Changes to a minibinder against an Inovirus Gp2 family protein

The target is an Inovirus Gp2 family protein from Gammaproteobacteria.

Target sequence: MYSTKRLTTLNSPEFDGLDVIAKYDLCSEYLNGIRSVLNKAMEEYSRVAVLRFDLHLPKGIDCPDYPLEYDSSVITRFIESFKAQLQADGAKKKREGKRYYRCTVRYVWAKEISQSINPHYHVALVLNRDAYFGFGRYGELNNNLAGKIYRAWASALSLSPESSMSLIHIPENPVYSLDKNAQDYPEQCNTVFHRLSYLAKFETKRYGNKGKNFATSRR

Starting binder: MRRLTDDEMYVQALAYWLEYLATGSRRALRELLRRLRRFIRETRSPGLAAFFRWLYREAEAER

In silico complex, binder last:
Amino acid sequence: MYSTKRLTTLNSPEFDGLDVIAKYDLCSEYLNGIRSVLNKAMEEYSRVAVLRFDLHLPKGIDCPDYPLEYDSSVITRFIESFKAQLQADGAKKKREGKRYYRCTVRYVWAKEISQSINPHYHVALVLNRDAYFGFGRYGELNNNLAGKIYRAWASALSLSPESSMSLIHIPENPVYSLDKNAQDYPEQCNTVFHRLSYLAKFETKRYGNKGKNFATSRR
Amino acid sequence: MRRLTDDEMYVQALAYWLEYLATGSRRALRELLRRLRRFIRETRSPGLAAFFRWLYREAEAER
Repeated sequence: MYSTKRLTTLNSPEFDGLDVIAKYDLCSEYLNGIRSVLNKAMEEYSRVAVLRFDLHLPKGIDCPDYPLEYDSSVITRFIESFKAQLQADGAKKKREGKRYYRCTVRYVWAKEISQSINPHYHVALVLNRDAYFGFGRYGELNNNLAGKIYRAWASALSLSPESSMSLIHIPENPVYSLDKNAQDYPEQCNTVFHRLSYLAKFETKRYGNKGKNFATSRR
Repeated sequence: MRRLTDDEMYVQALAYWLEYLATGSRRALRELLRRLRRFIRETRSPGLAAFFRWLYREAEAER
């Protein structure tokens, strides 16, 4: 893929028959990426969980040990830590002779930069629902998904776990299910796609931003 | 003595962990544990230190 790829604004209230958020200008190429991630997950698993959360970057003096400028390596470090933790779950279950559900880590992320708030990432994880259904208990460093996310962000930011937990926001209605055998599967798809379409929003502030603003898993 | 950056420590730790998981290599597991002890002492990052201590406990359980 050449680095000169052009991006196209969607001028329709829908994308290939799927509902999208109407409030913003959306990138058609990013919407296609989101659709591709969901399609690949449903090709591999009959039931998929989609988990939405935000990862905030710190600003100013509160992060004395962190580089002044954050780049795309921070989100990559987050993803790799998260994968390592899921792999540890698998190794533990094999060691204990327990059933192990394979879970390919699929994701979509979009970076948002604003003059008035800290820069942050909107993240959707797209996982095997038989392995991981939801976040579990919030606000502590345990082995549920919330705890894994807290640990992954702390390591990516080079901050203490306590400092990084305040930089993670789990929004209202953060978990969705896709079940290809459900009678309401088409409605599930519309709901999820509409929710994730926000990540396809064009970033309006471009000055000072040199890295990627959007990426997906490729598998 | 050559000093590793935090990024180099992170990449090395994950590379040995992934090698162990892919191949079952007991050598990769022993090397991971040895390097994590070093990295915990050497990193200036509290977040990475916490991650390396966590990974050390997970890897030690595999011994």

All structures here are computed, so every effect on binding is a prediction rather than a measurement.

The starting binder serves as the template for a mutant with S to M at position 45, F to Y at 51 and E to R at 62. On the target, S158 hydrogen-bonds to the original serine, S81 and S155 meet the phenylalanine, and R95 forms a salt bridge with the glutamate. Given these changes, the model would expect diminished binding. No reliable bound structure emerges. Arginine may repel target R95, but the effects cannot be separated.

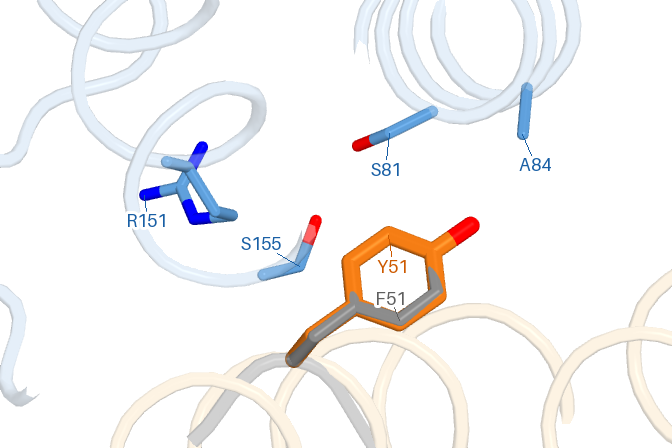
F to Y at position 51, overlaid on the template's pose, with the old side chain gray, the new one orange and target S81, A84, R151 and S155 blue. The close-ups each come from a single predicted structure, whose polar contacts are dashed; a bond that most other predictions lack is treated as absent in the text.

Next comes S to M at position 45 alone. In a binder loop, S45 rests against target S158 and makes hydrogen bonds to it, including to its backbone. From what the model says, this change likely weakens binding. Methionine's placement is uncertain, but it lacks the small hydroxyl that probably suits this polar site.

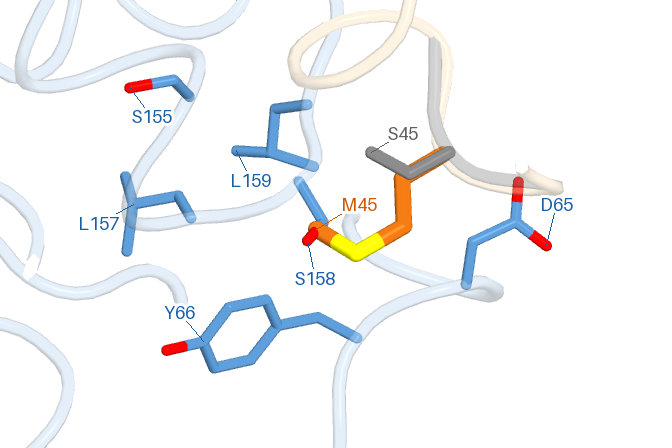
S to M at position 45, overlaid near target D65, Y66, S155, L157, S158 and L159.

A to K at position 61 alters a residue in the binder's third helix with a backbone hydrogen bond to target R95. When lysine enters the template, predicted binding declines. Its contacts are unresolved, though repulsion from the positive arginine is plausible.

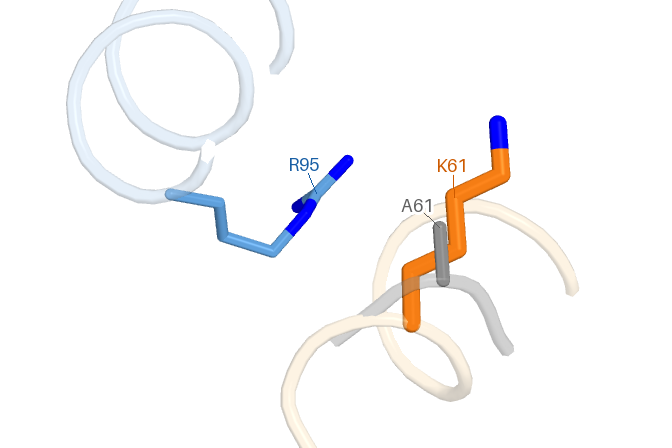
A to K at position 61, beside target R95.

Another mutant combines L to S at position 48, W to T at 54 and A to E at 61, all in the third helix. The leucine touches target S155, the tryptophan target Q85, A88 and R151, and the alanine target R95. The modelled interaction with the target suffers. No clear arrangement results; shrinking two large hydrophobic side chains may cost packing, although no change is isolated.

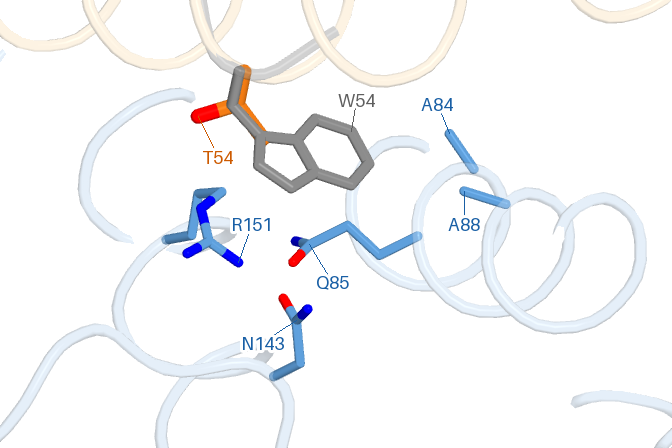
W to T at position 54, overlaid near target A84, Q85, A88, N143 and R151.

E to A at position 62 replaces the glutamate that lies against target R95 and pairs with its charge. If this change were made, binding would probably be compromised. The model cannot place the mutant reliably, suggesting that this template depends on the salt bridge.

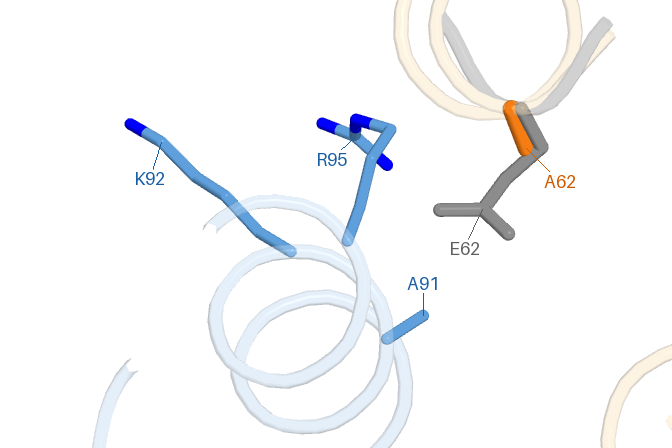
E to A at position 62, overlaid near target A91, K92 and R95.

One helical turn earlier, E to F at position 58 changes a residue that touches target A88. With phenylalanine there, the model expects weaker binding. The new contacts are unknown, but the ring may be too bulky, and a negative charge near target R95 disappears.

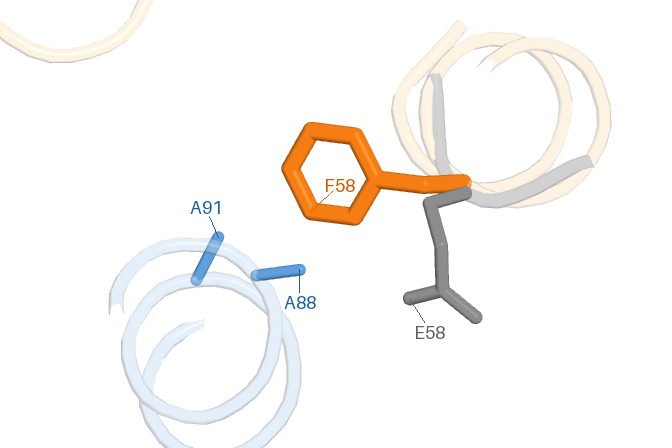
E to F at position 58, overlaid near target A88 and A91.

P to N at position 46 affects the start of the third helix, where proline leans on target S160. According to the model, the change likely diminishes binding. No dependable complex is found. Proline's rigidity may help set the turn from loop into helix.

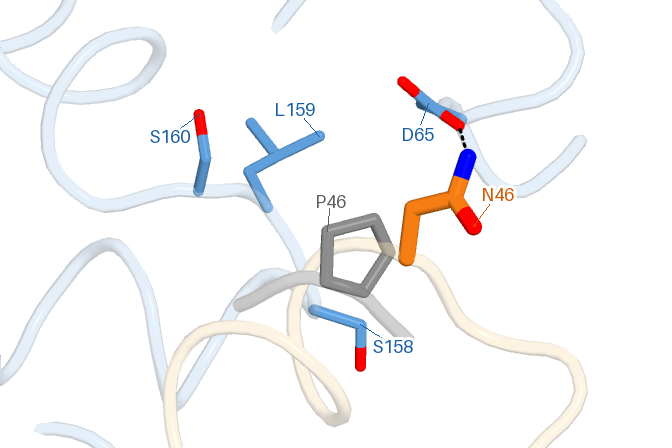
P to N at position 46, near target D65, S158, L159 and S160.

In the first helix, L to F at position 14 replaces a leucine lying against target E80. Once phenylalanine is introduced, computed binding falls. The ring's position is unsettled, but it may need more room than the target helix allows.

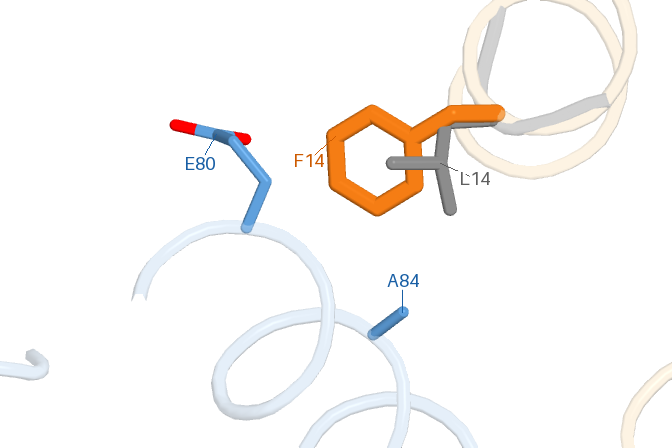
L to F at position 14, overlaid near target E80 and A84.

The next mutant carries L to P at position 18, P to T at 46 and E to Q at 58. Binder L18 only grazes target Q87, while binder P46 and E58 touch target S160 and A88, respectively. The interaction is predicted to suffer. No firm binding mode appears. Proline could disrupt the first helix, though either accompanying change may contribute.

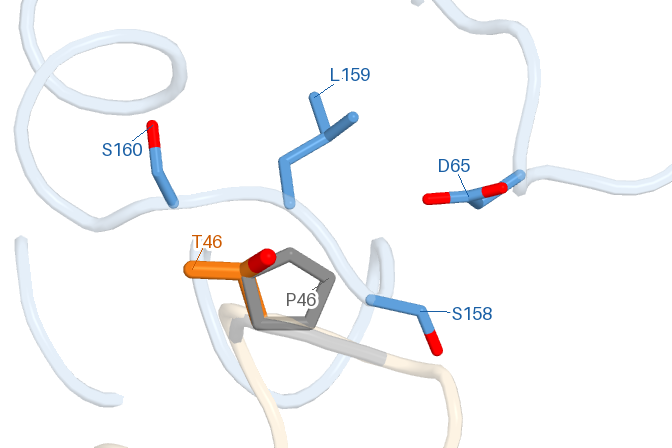
P to T at position 46, overlaid near target D65, S158, L159 and S160.

D to Y at position 7 exchanges the first-helix aspartate that forms a salt bridge with target R77. Were tyrosine placed here, binding would be expected to weaken. The bound geometry is uncertain, but losing the charge pair is a likely cause.

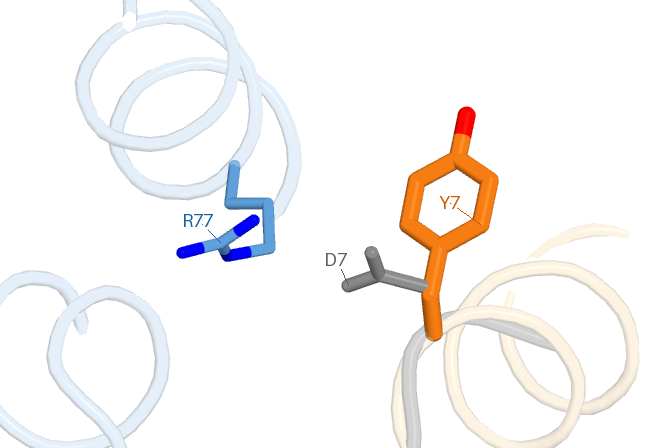
D to Y at position 7, overlaid beside target R77.

L to R at position 21 changes a first-helix leucine that rests on target Q87. Given this change, the model anticipates reduced binding. It offers no trustworthy contacts; a long, charged side chain may be hard to accommodate here.

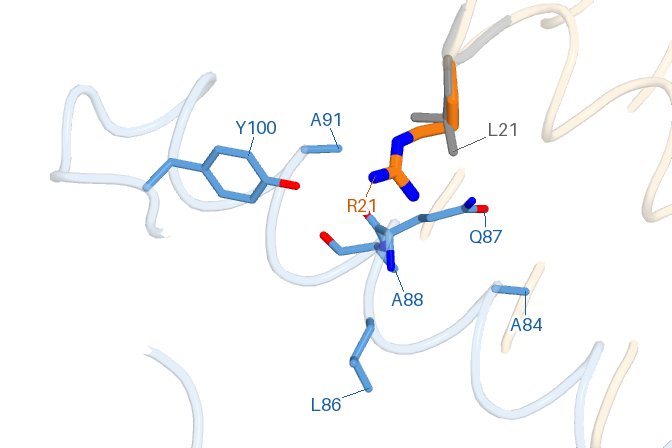
L to R at position 21, overlaid near target A84, L86, Q87, A88, A91 and Y100.

E to Q at position 42 neutralizes a second-helix residue with no lasting target contact. Judging by the model, it likely has little effect on binding, and the template is kept. Glutamine also makes no stable contact, which may explain the tolerance, although binder S45 loses its hydrogen bond to the backbone of target S158.

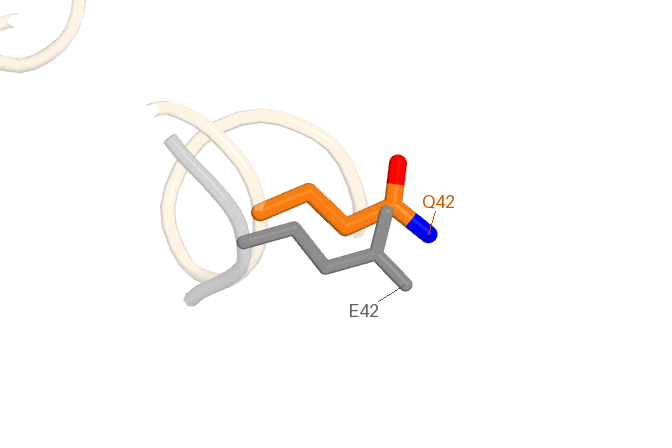
E to Q at position 42, with no target residue close enough to draw.

L to R at position 14 revisits the leucine against target E80. When the template takes this change, predicted binding drops. No convincing structure supports a salt bridge, despite the opposite charges. Together with the phenylalanine result, this suggests that the site prefers a compact aliphatic shape.

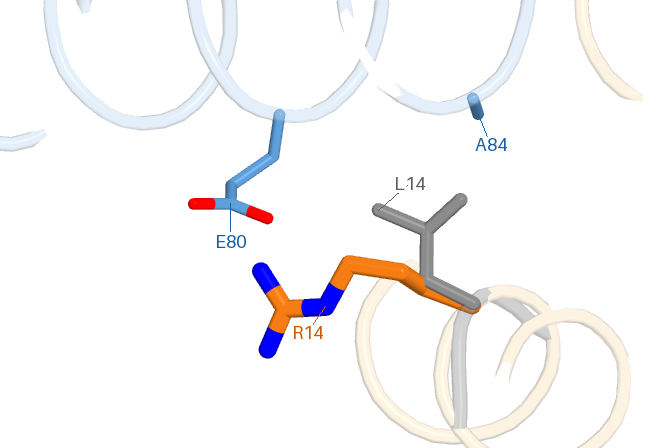
L to R at position 14, overlaid near target E80 and A84.

Another mutant has W to F at positions 17 and 54, plus R to Q at 63. Binder W17 covers target A84 and A88 and hydrogen-bonds to the A84 backbone; binder W54 meets target Q85, A88 and R151; the terminal arginine has no steady partner. The computed interaction worsens. The mutant's contacts remain undefined. Phenylalanine lacks tryptophan's breadth and ring NH, which may matter at either site.

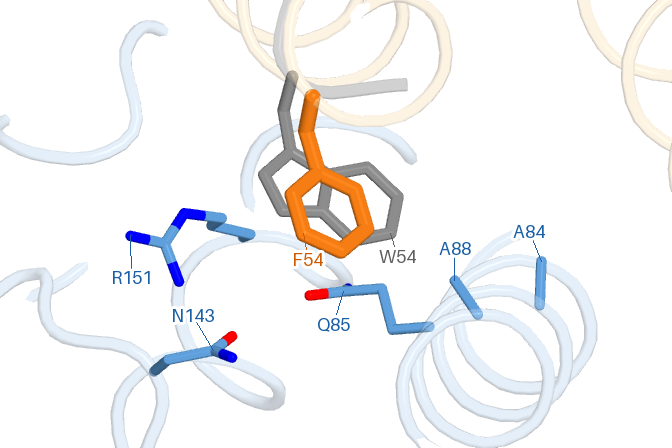
W to F at position 54, near target A84, Q85, A88, N143 and R151.

Y to H at position 10 replaces a first-helix tyrosine that lies against target R77 and hydrogen-bonds to the target backbone at R77 and S81. If this change were made, the model suggests, binding would be greatly improved. The mutant becomes the template. Histidine keeps the R77 packing without those hydrogen bonds, while binder S45 loses its bond to the target S158 backbone and binder L48 leaves target S155. The smaller ring may fit more easily, but the contacts do not explain the gain.

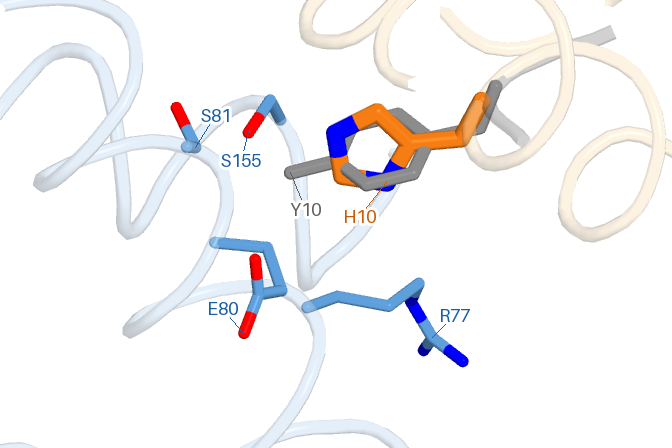
Y to H at position 10, near target R77, E80, S81 and S155.

E to A at position 62 is now made in the H10 template, where the glutamate still touches and pairs with target R95. Given this change, the model would expect greatly diminished binding. No secure complex results, so this template too appears to need the salt bridge.

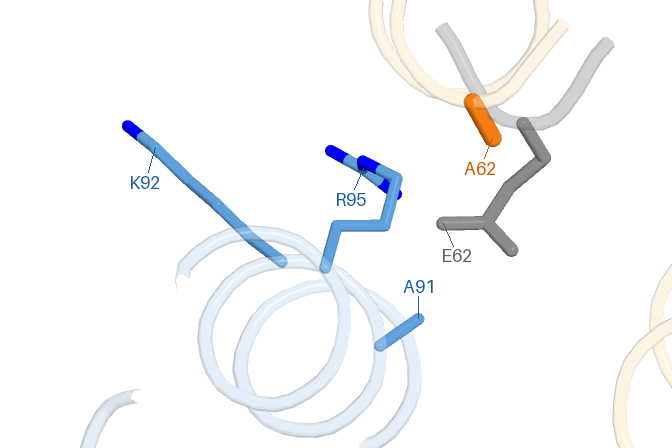
E to A at position 62, near target A91, K92 and R95.

The next mutant joins L to G at position 21, E to Q at 42 and E to A at 62. In the template, L21 rests on target Q87, E42 has no steady partner, and E62 pairs with target R95. From what the model says, the combination likely enhances binding greatly, and all three changes are kept. Binder G21 and A62 only brush target Q87 and R95, respectively, and Q42 stays unengaged. Binder H10 gains a hydrogen bond to target S155 and packs against S155 and A156, while binder P46, G47 and A50 lose their contacts with target S160, L159 and P161. Smaller side chains may let the binder settle differently and dispense with E62, but no single change can take the credit.

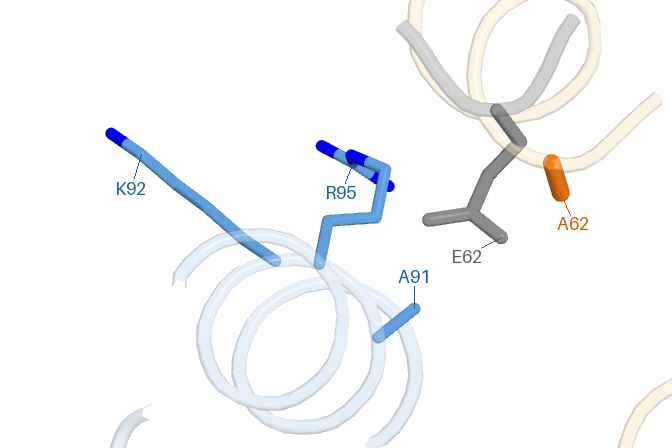
E to A at position 62 in the combined mutant, near target A91, K92 and R95.

This mutant, carrying H10, G21, Q42 and A62, is the best design overall, with a confidently modelled interface and far better predicted binding than the start.

Final binder: MRRLTDDEMHVQALAYWLEYGATGSRRALRELLRRLRRFIRQTRSPGLAAFFRWLYREAEAAR

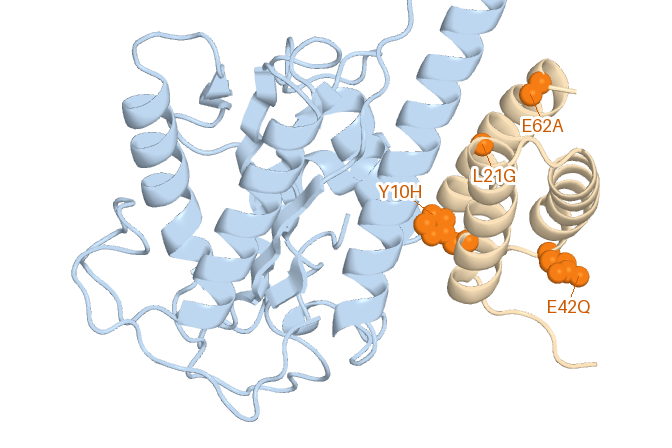
The final complex, with the target pale blue, the binder pale orange and side chains that differ from the start as orange spheres.

The predictions favor a binder that lays two helices along target R77 to R95, with an acidic partner for each of those arginines. Binder D7 serves target R77, and either E62 or, in the best design, E58 serves target R95. Between them, hydrophobic side chains provide the packing: binder V11, L14 and L18 follow the target helix, while W17 and W54 cover the patch around target A84 and A88. Histidine is preferred to tyrosine at binder position 10, where it can reach from target R77 to S155 and A156. Binder F51 also meets target S155, and L48 and the small, polar S45 hold target S158.

The predictions discourage phenylalanine or arginine at binder position 14, positive charge at 21 or 61, aromatic rings in place of the acids at 7 and 58, methionine at 45 and asparagine at 46. Keeping both tryptophans looks prudent, though they are changed only in combinations. Above all, they favor judging each side chain in context: alanine at binder position 62 is unfavorable alone, yet acceptable in a combination where target R95 still has an acidic partner.